Designing a minibinder against UPF0738 protein CWS01_01545

The target is UPF0738 protein CWS01_01545, from Bacillaceae.

Target sequence: MNKKLQIIKAELMEKELILSVDQSIPFDHIKAAGQMLVDSDDISFIYLLETDDQYVYLVIAKEYWSEIKESKELGVPVYISNGSEKIALEQFLEELDYLIQNIEGNGNYGEEMEKAVEAAFIQK

Starting binder sequence: GNHLSLREQKREIIRAGQESGMFAKQIMAAVGVAELTGEFDKIIDVIEKSDGKTFEKRLKKEEPELFKLYQEIYKKQ

Predicted structure:
Amino acid sequence: MNKKLQIIKAELMEKELILSVDQSIPFDHIKAAGQMLVDSDDISFIYLLETDDQYVYLVIAKEYWSEIKESKELGVPVYISNGSEKIALEQFLEELDYLIQNIEGNGNYGEEMEKAVEAAFIQK
Amino acid sequence: GNHLSLREQKREIIRAGQESGMFAKQIMAAVGVAELTGEFDKIIDVIEKSDGKTFEKRLKKEEPELFKLYQEIYKKQ
């Protein structure tokens, strides 16, 4: 099974959003892959990280979408942090925007996911 | 070089799968098959004819050997 990283805290600051993960996880061989996926079953986004020979899935659960929406509105970069190290999530905003636009009005993603995304990112 | 890098080829499958509304687990299994076999074009072709509900049936019909590998990778996730 591919390793999953759970976000434990989201902190929006003036110039950046920090997504904290477990501090026991070393970043030595982790790179941001610059890709996001939708996980309709878990109503989450997945940002892909890579190690030397496998993917690591950063799970972006719905409970953190409000901070992510604010970072998108402010145009600030998004990082993951383990407390001592920090990795910029390249293409984060571009990938998120692509997915939101692709989901809008699109039944292929499933009704629950579509409604959740519309409520969090699109709702007027 | 005129060939996409391995990373770029995997990105194309991911984007095609998302545009077809495939589930993340399906997409990453498709990436795994393409990576093991080199059959990126065949995988993308099936994805573009499919969606999350029909992808596995179409892959099985059009590329049965790739489908066997897909099932193995999918199951291990």

All structures and effects on binding described here are computed, and none has been measured in an experiment.

What happens when the starting binder takes R11Y in its first helix and D51F in a loop?

Prediction: The variant ranks far worse. Binder Arg11 originally rests against target Gln35 and forms a salt bridge with Glu95, while binder Asp51 only grazes target Asn108. With aromatic rings replacing both charges, the binder cannot be placed reliably, and neither mutation can be singled out. The starting design remains the current lead.

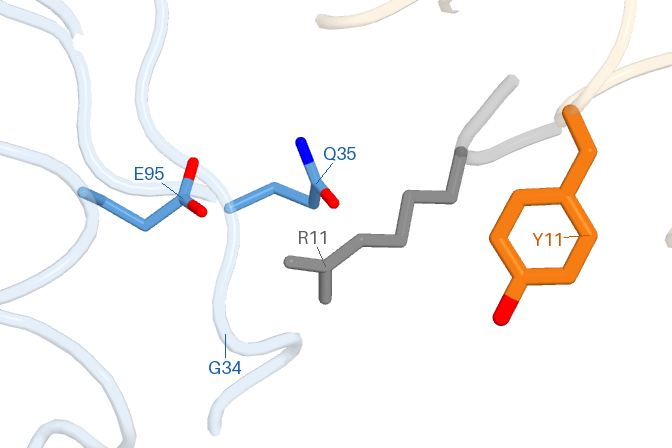
R11Y laid onto the earlier design's pose near target Gly34, Gln35 and Glu95, with the old side chain gray, the new one orange and target residues blue. Only one of the repeated predictions is pictured each time, with dashes for its possible hydrogen bonds; the description keeps to bonds found in a majority of the models.

How does the binder fare with R15Q in the first helix and Q77H at its C-terminus?

Prediction: It is predicted to bind far worse. Binder Arg15 pairs with target Glu95 and lies against Tyr98, whereas binder Gln77 hardly reaches the target. The variant has no dependable pose to inspect, but losing the positive charge at position 15 seems the likelier cause.

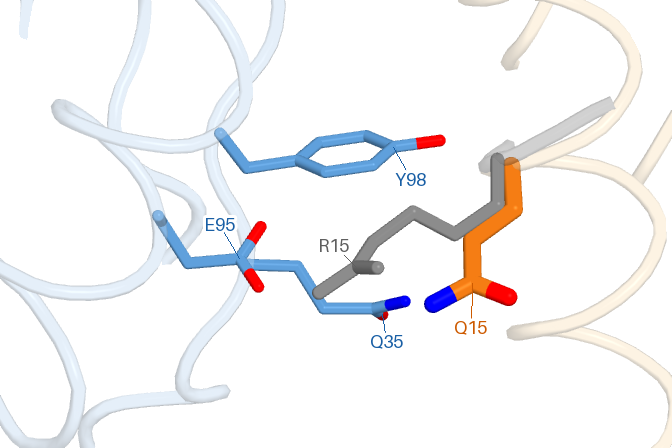
R15Q with target Gln35, Glu95 and Tyr98.

What if the first helix carries R11N and R15M together?

Prediction: The modelled interface deteriorates severely. These binder arginines sit a helical turn apart, and both pair with target Glu95. Neither asparagine nor methionine can form a salt bridge, which may be why no convincing complex emerges.

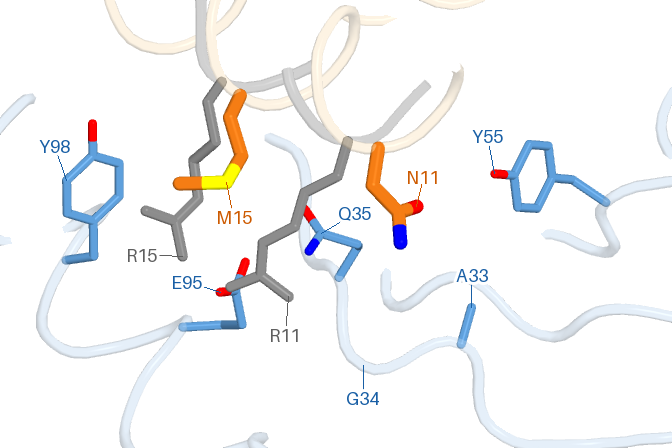
R11N and R15M with target Ala33, Gly34, Gln35, Tyr55, Glu95 and Tyr98.

And what does R15M do alone?

Prediction: It too ranks far worse, so the starting design stays. This mutation is enough to leave the binder's placement uncertain. Methionine keeps a long, flexible side chain that could in principle lie against target Tyr98, suggesting that the missing charge matters more than shape.

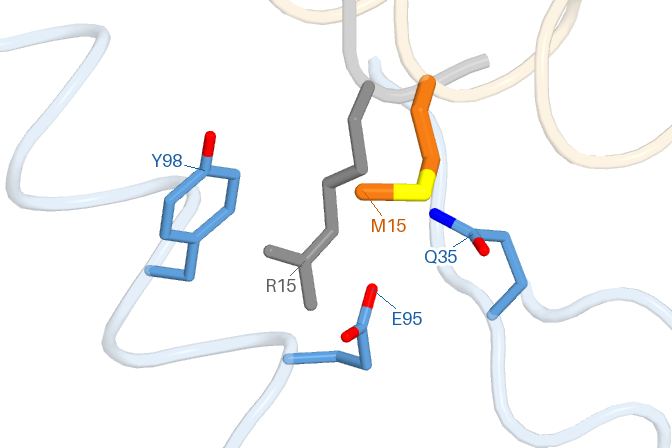
R15M with target Gln35, Glu95 and Tyr98.

What follows from R15K and E19K, on the same face of that helix?

Prediction: The variant ranks far better and becomes the current lead. Binder Lys15 gives up arginine's contacts with target Glu95 and Tyr98 and only brushes Gln35. Binder Lys19 loses glutamate's hydrogen bond and packing with target Tyr98, just skimming that residue and Asn102. The gains appear nearby, where binder Gln18 now hydrogen-bonds to target Glu95, at the cost of its contact with Leu37, and the backbone of binder Arg11 bonds to target Gln35.

The salt bridge at position 15 is therefore dispensable in this setting. A more positive helix may settle better against this acidic target, though the two mutations cannot be credited separately.

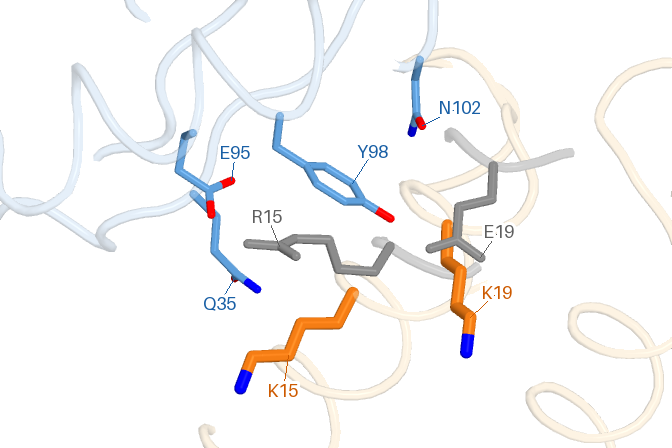
R15K and E19K with target Gln35, Glu95, Tyr98 and Asn102.

How does this lead respond to K10F and R11S, also in the first helix?

Prediction: The pair is predicted to be very harmful. Binder Lys10 only grazes target Tyr55, but binder Arg11 hydrogen-bonds to the backbone of target Ala33 and lies along Gln35. Serine is probably too short to do the same, although the variant yields no trustworthy pose to confirm this.

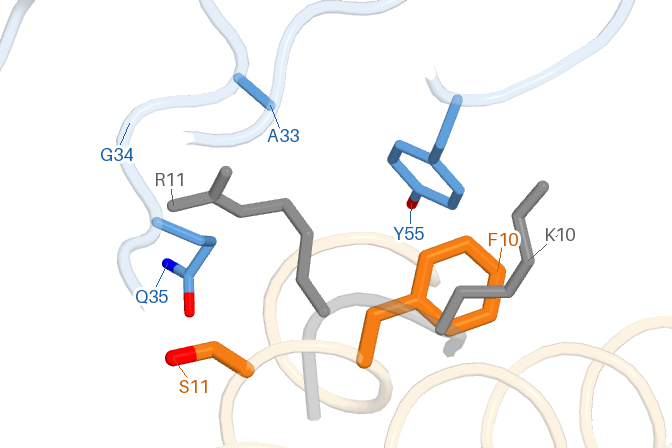
K10F and R11S with target Ala33, Gly34, Gln35 and Tyr55.

What is the effect of K49G in the third helix?

Prediction: The mutation is predicted to be harmless, ranking about the same, and is not carried forward. Neither lysine nor glycine at this binder position keeps a contact with the target. Glycine often destabilizes helices, but no such cost is evident here.

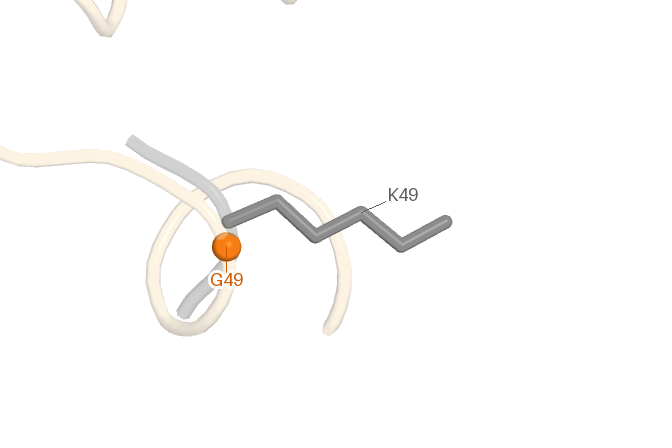
K49G, with no target residue close enough to be drawn.

What about K25R in the second helix with K53Y in a loop?

Prediction: This variant ranks far worse. Binder position 25 loses its faint contact with target Asp41, while binder Tyr53 sits against target Asn108 as lysine did. Elsewhere, hydrogen bonds disappear between binder Gln18 and target Glu95, and between the backbones of binder Ala24 and target Val38. Binder Phe23 also leaves target Tyr109. These indirect losses may outweigh the contacts gained along the first helix.

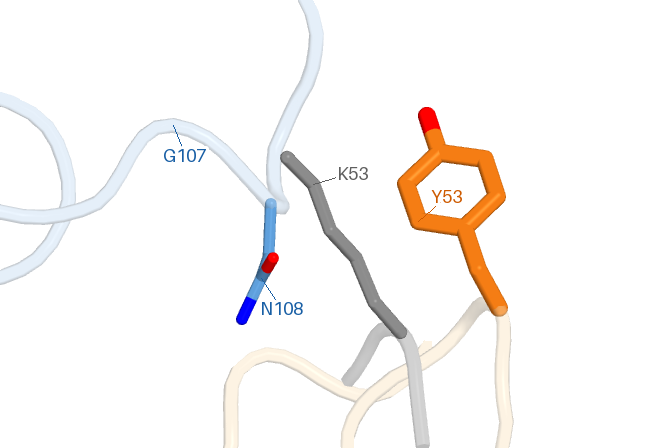
K53Y with target Gly107 and Asn108.

What comes of S20K at the end of the first helix and F23D in the following loop?

Prediction: The modelled interface improves, making this the current lead. Binder Asp23 trades phenylalanine's packing against target Tyr109 for hydrogen bonds to the side chain and backbone of Ser40. Binder Lys20 bonds through its backbone to target Asn108, which serine only brushed. The backbone of binder Met22 also bonds to target Tyr109, and binder Lys53 meets target Gly107. A carboxylate is a good partner for hydroxyl and backbone amide groups, which may offset its closeness to the like charge of target Asp39.

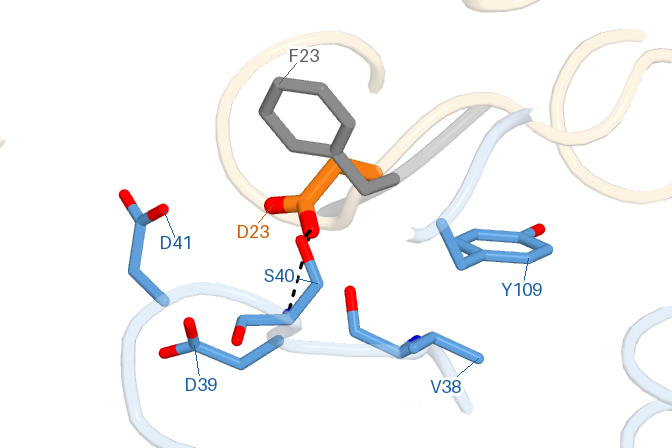
F23D with target Val38, Asp39, Ser40, Asp41 and Tyr109.

How do I27M and V31L in the second helix compare with the current lead?

Prediction: The variant is predicted to bind far worse. Binder Met27 touches target Leu37 as isoleucine did. Binder Leu31 reaches target Tyr55, where valine had no lasting contact, and binder Ile14 joins it, but binder Met28 loses its hold on that ring. The longer side chains may disturb a patch that already fits, so new contacts need not mean a better interface.

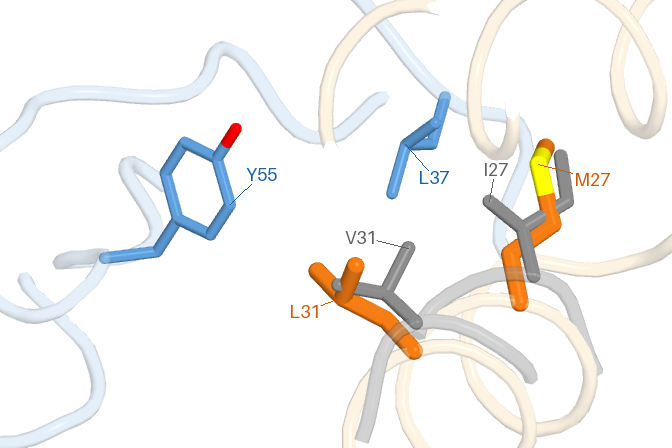
I27M and V31L with target Leu37 and Tyr55.

What happens with D23G in the loop and E48K in the third helix?

Prediction: The design ranks worse. Binder Gly23 loses the hydrogen bonds to target Ser40, and binder Lys20 loses its backbone bond to target Asn108. Position 48 has no stable target contact before or after, so the loop mutation is the likelier cause, perhaps through added flexibility as well as lost bonds.

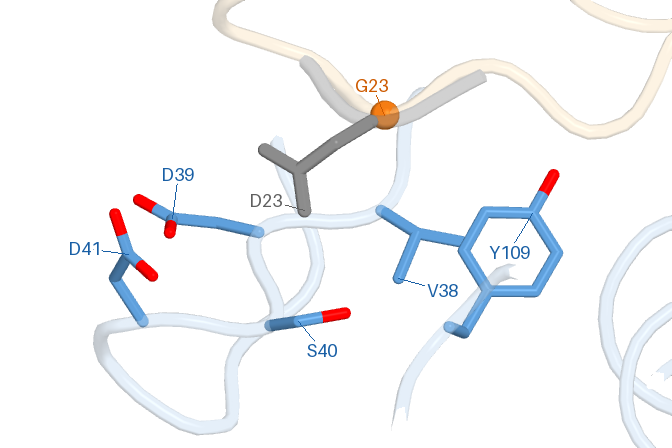
D23G with target Val38, Asp39, Ser40, Asp41 and Tyr109.

Suppose the second helix begins with A24D and K25S: what then?

Prediction: The modelled interface deteriorates sharply. Binder Asp24 keeps alanine's backbone bond to target Val38 but brings a negative charge beside Asp39. Binder Ser25 loses the salt bridge that Lys25 makes with target Asp41 in the current lead, and binder Asp23 now lies near Asp41 too. Repulsion among these crowded acids is a plausible explanation.

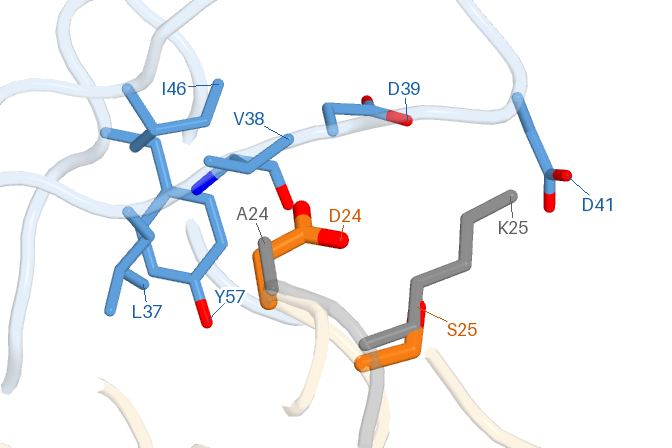
A24D and K25S with target Leu37, Val38, Asp39, Asp41, Ile46 and Tyr57.

Where do R7I and Q18S, toward opposite ends of the first helix, leave the design?

Prediction: Together they are predicted to be harmful. Binder Ile7 lies against target Asp53 and Tyr55 in place of arginine's salt bridge to Glu50. Binder Ser18 loses glutamine's hydrogen bonds to target Met36, Glu95 and Asn102. Binder Arg11 switches to target Glu50, leaving Ala33 and Gln35. The shorter side chains appear unable to sustain this polar network, though their shares of the loss are unknown.

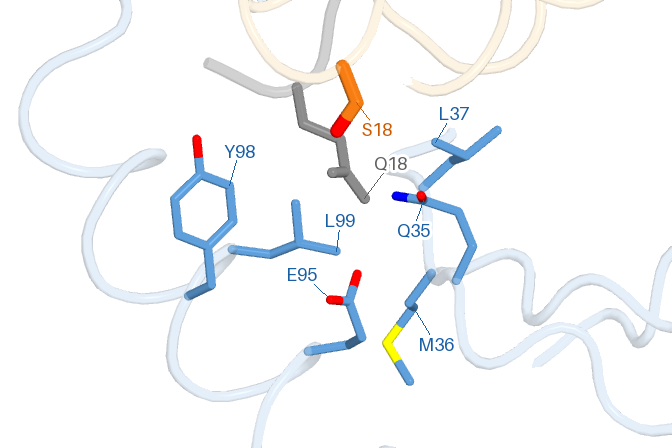
Q18S with target Gln35, Met36, Leu37, Glu95, Tyr98 and Leu99.

What does A34L do in the second helix?

Prediction: It is predicted to be helpful, and the variant becomes the current lead. Neither alanine nor leucine here holds a contact with the target, and the only gain is binder Gln18 resting against target Leu99. The contacts do not readily explain the result, though leucine might steady the binder's own fold.

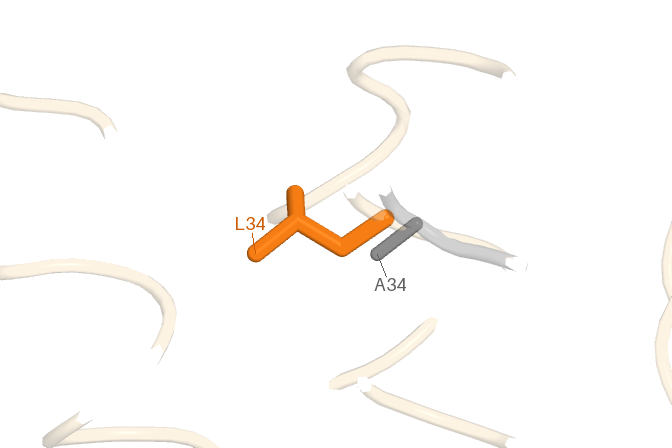
A34L, with no target residue near enough to be drawn.

How about R11K and K20F in the first helix?

Prediction: The ranking is essentially unchanged, and the current lead is kept. Binder Lys11 reproduces arginine's contacts with target Ala33 and Gln35, suggesting that either long, positive side chain serves. Binder Phe20 loses the backbone bond to target Asn108, while binder Asp51 settles against that residue.

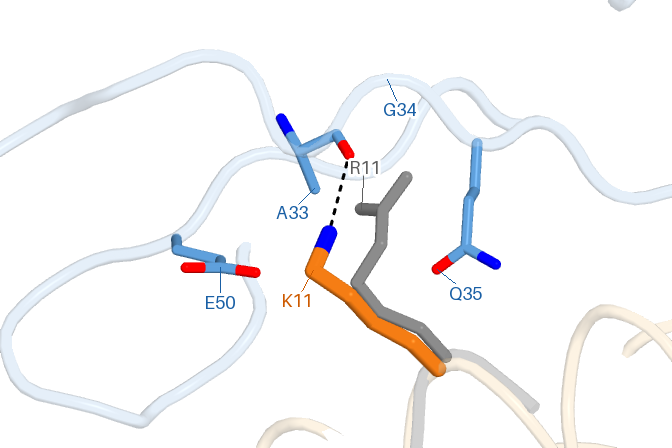
R11K with target Ala33, Gly34, Gln35 and Glu50.

What results from M28F in the second helix?

Prediction: The variant ranks far worse. Binder Phe28 still touches target Leu37 and Tyr57, but exchanges Tyr55 for Ile46 and Leu48. In the first helix, binder Arg7 gains bonds to the backbone of target Thr51 and Asp52, and binder Arg11 abandons target Ala33 and Gln35 for Glu50. The rigid ring seems to shift the binder where flexible methionine could adapt.

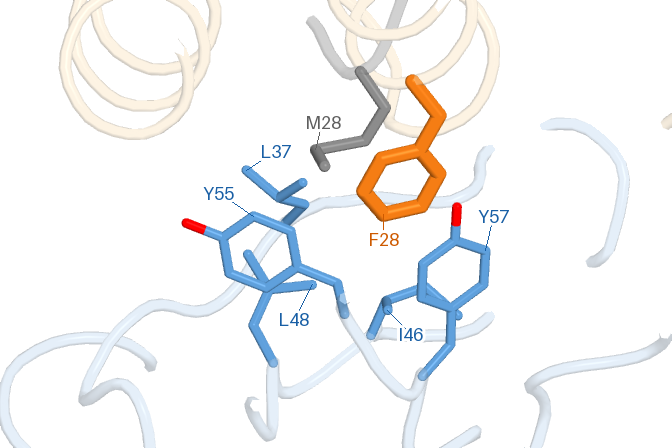
M28F with target Leu37, Ile46, Leu48, Tyr55 and Tyr57.

The best design overall carries R15K, E19K, S20K, F23D and A34L. It ranks far better than the start, and its interface is modelled with confidence.

Final binder sequence: GNHLSLREQKREIIKAGQKKGMDAKQIMAAVGVLELTGEFDKIIDVIEKSDGKTFEKRLKKEEPELFKLYQEIYKKQ

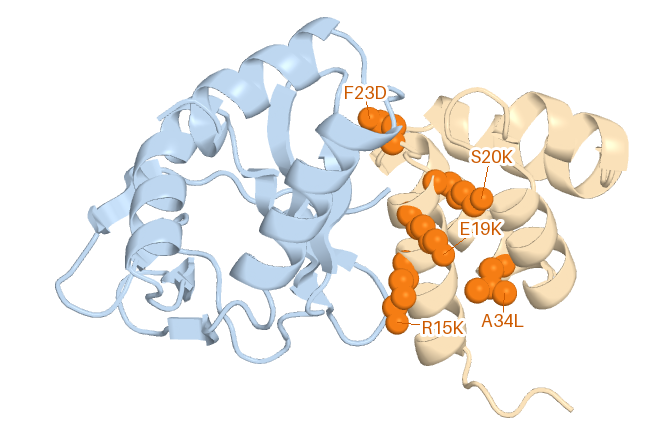
The whole final complex, with the target pale blue, the binder pale orange and side chains that differ from the start as orange spheres.

Against this target, the predictions favor a snug hydrophobic center surrounded by polar contacts. Binder Ala24, Ile27 and Met28 cover target Leu37, with Ala24 bonding backbone to backbone with target Val38, and Met28 reaching target Tyr55 and Tyr57. Beside them, binder Asp23 accepts hydrogen bonds from target Ser40, and binder Lys25 pairs with target Asp41.

On the binder's first helix, they favor long polar or positive side chains: Arg7 for target Glu50, arginine or lysine at 11 for target Ala33 and Gln35, and Gln18 for target Met36, Glu95 and Leu99. Lysines at binder positions 15 and 19, taken together, and leucine at 34 are favored despite little direct contact.

The predictions discourage neutral replacements at binder position 15 and an aromatic ring at 28. With less certainty, because the mutations came in pairs, they also discourage removing the charge at 11, shortening 7 and 18, lengthening 27 and 31, glycine at 23, combining Arg25 with Tyr53, and making 24 and 25 more negative beside the target's aspartates.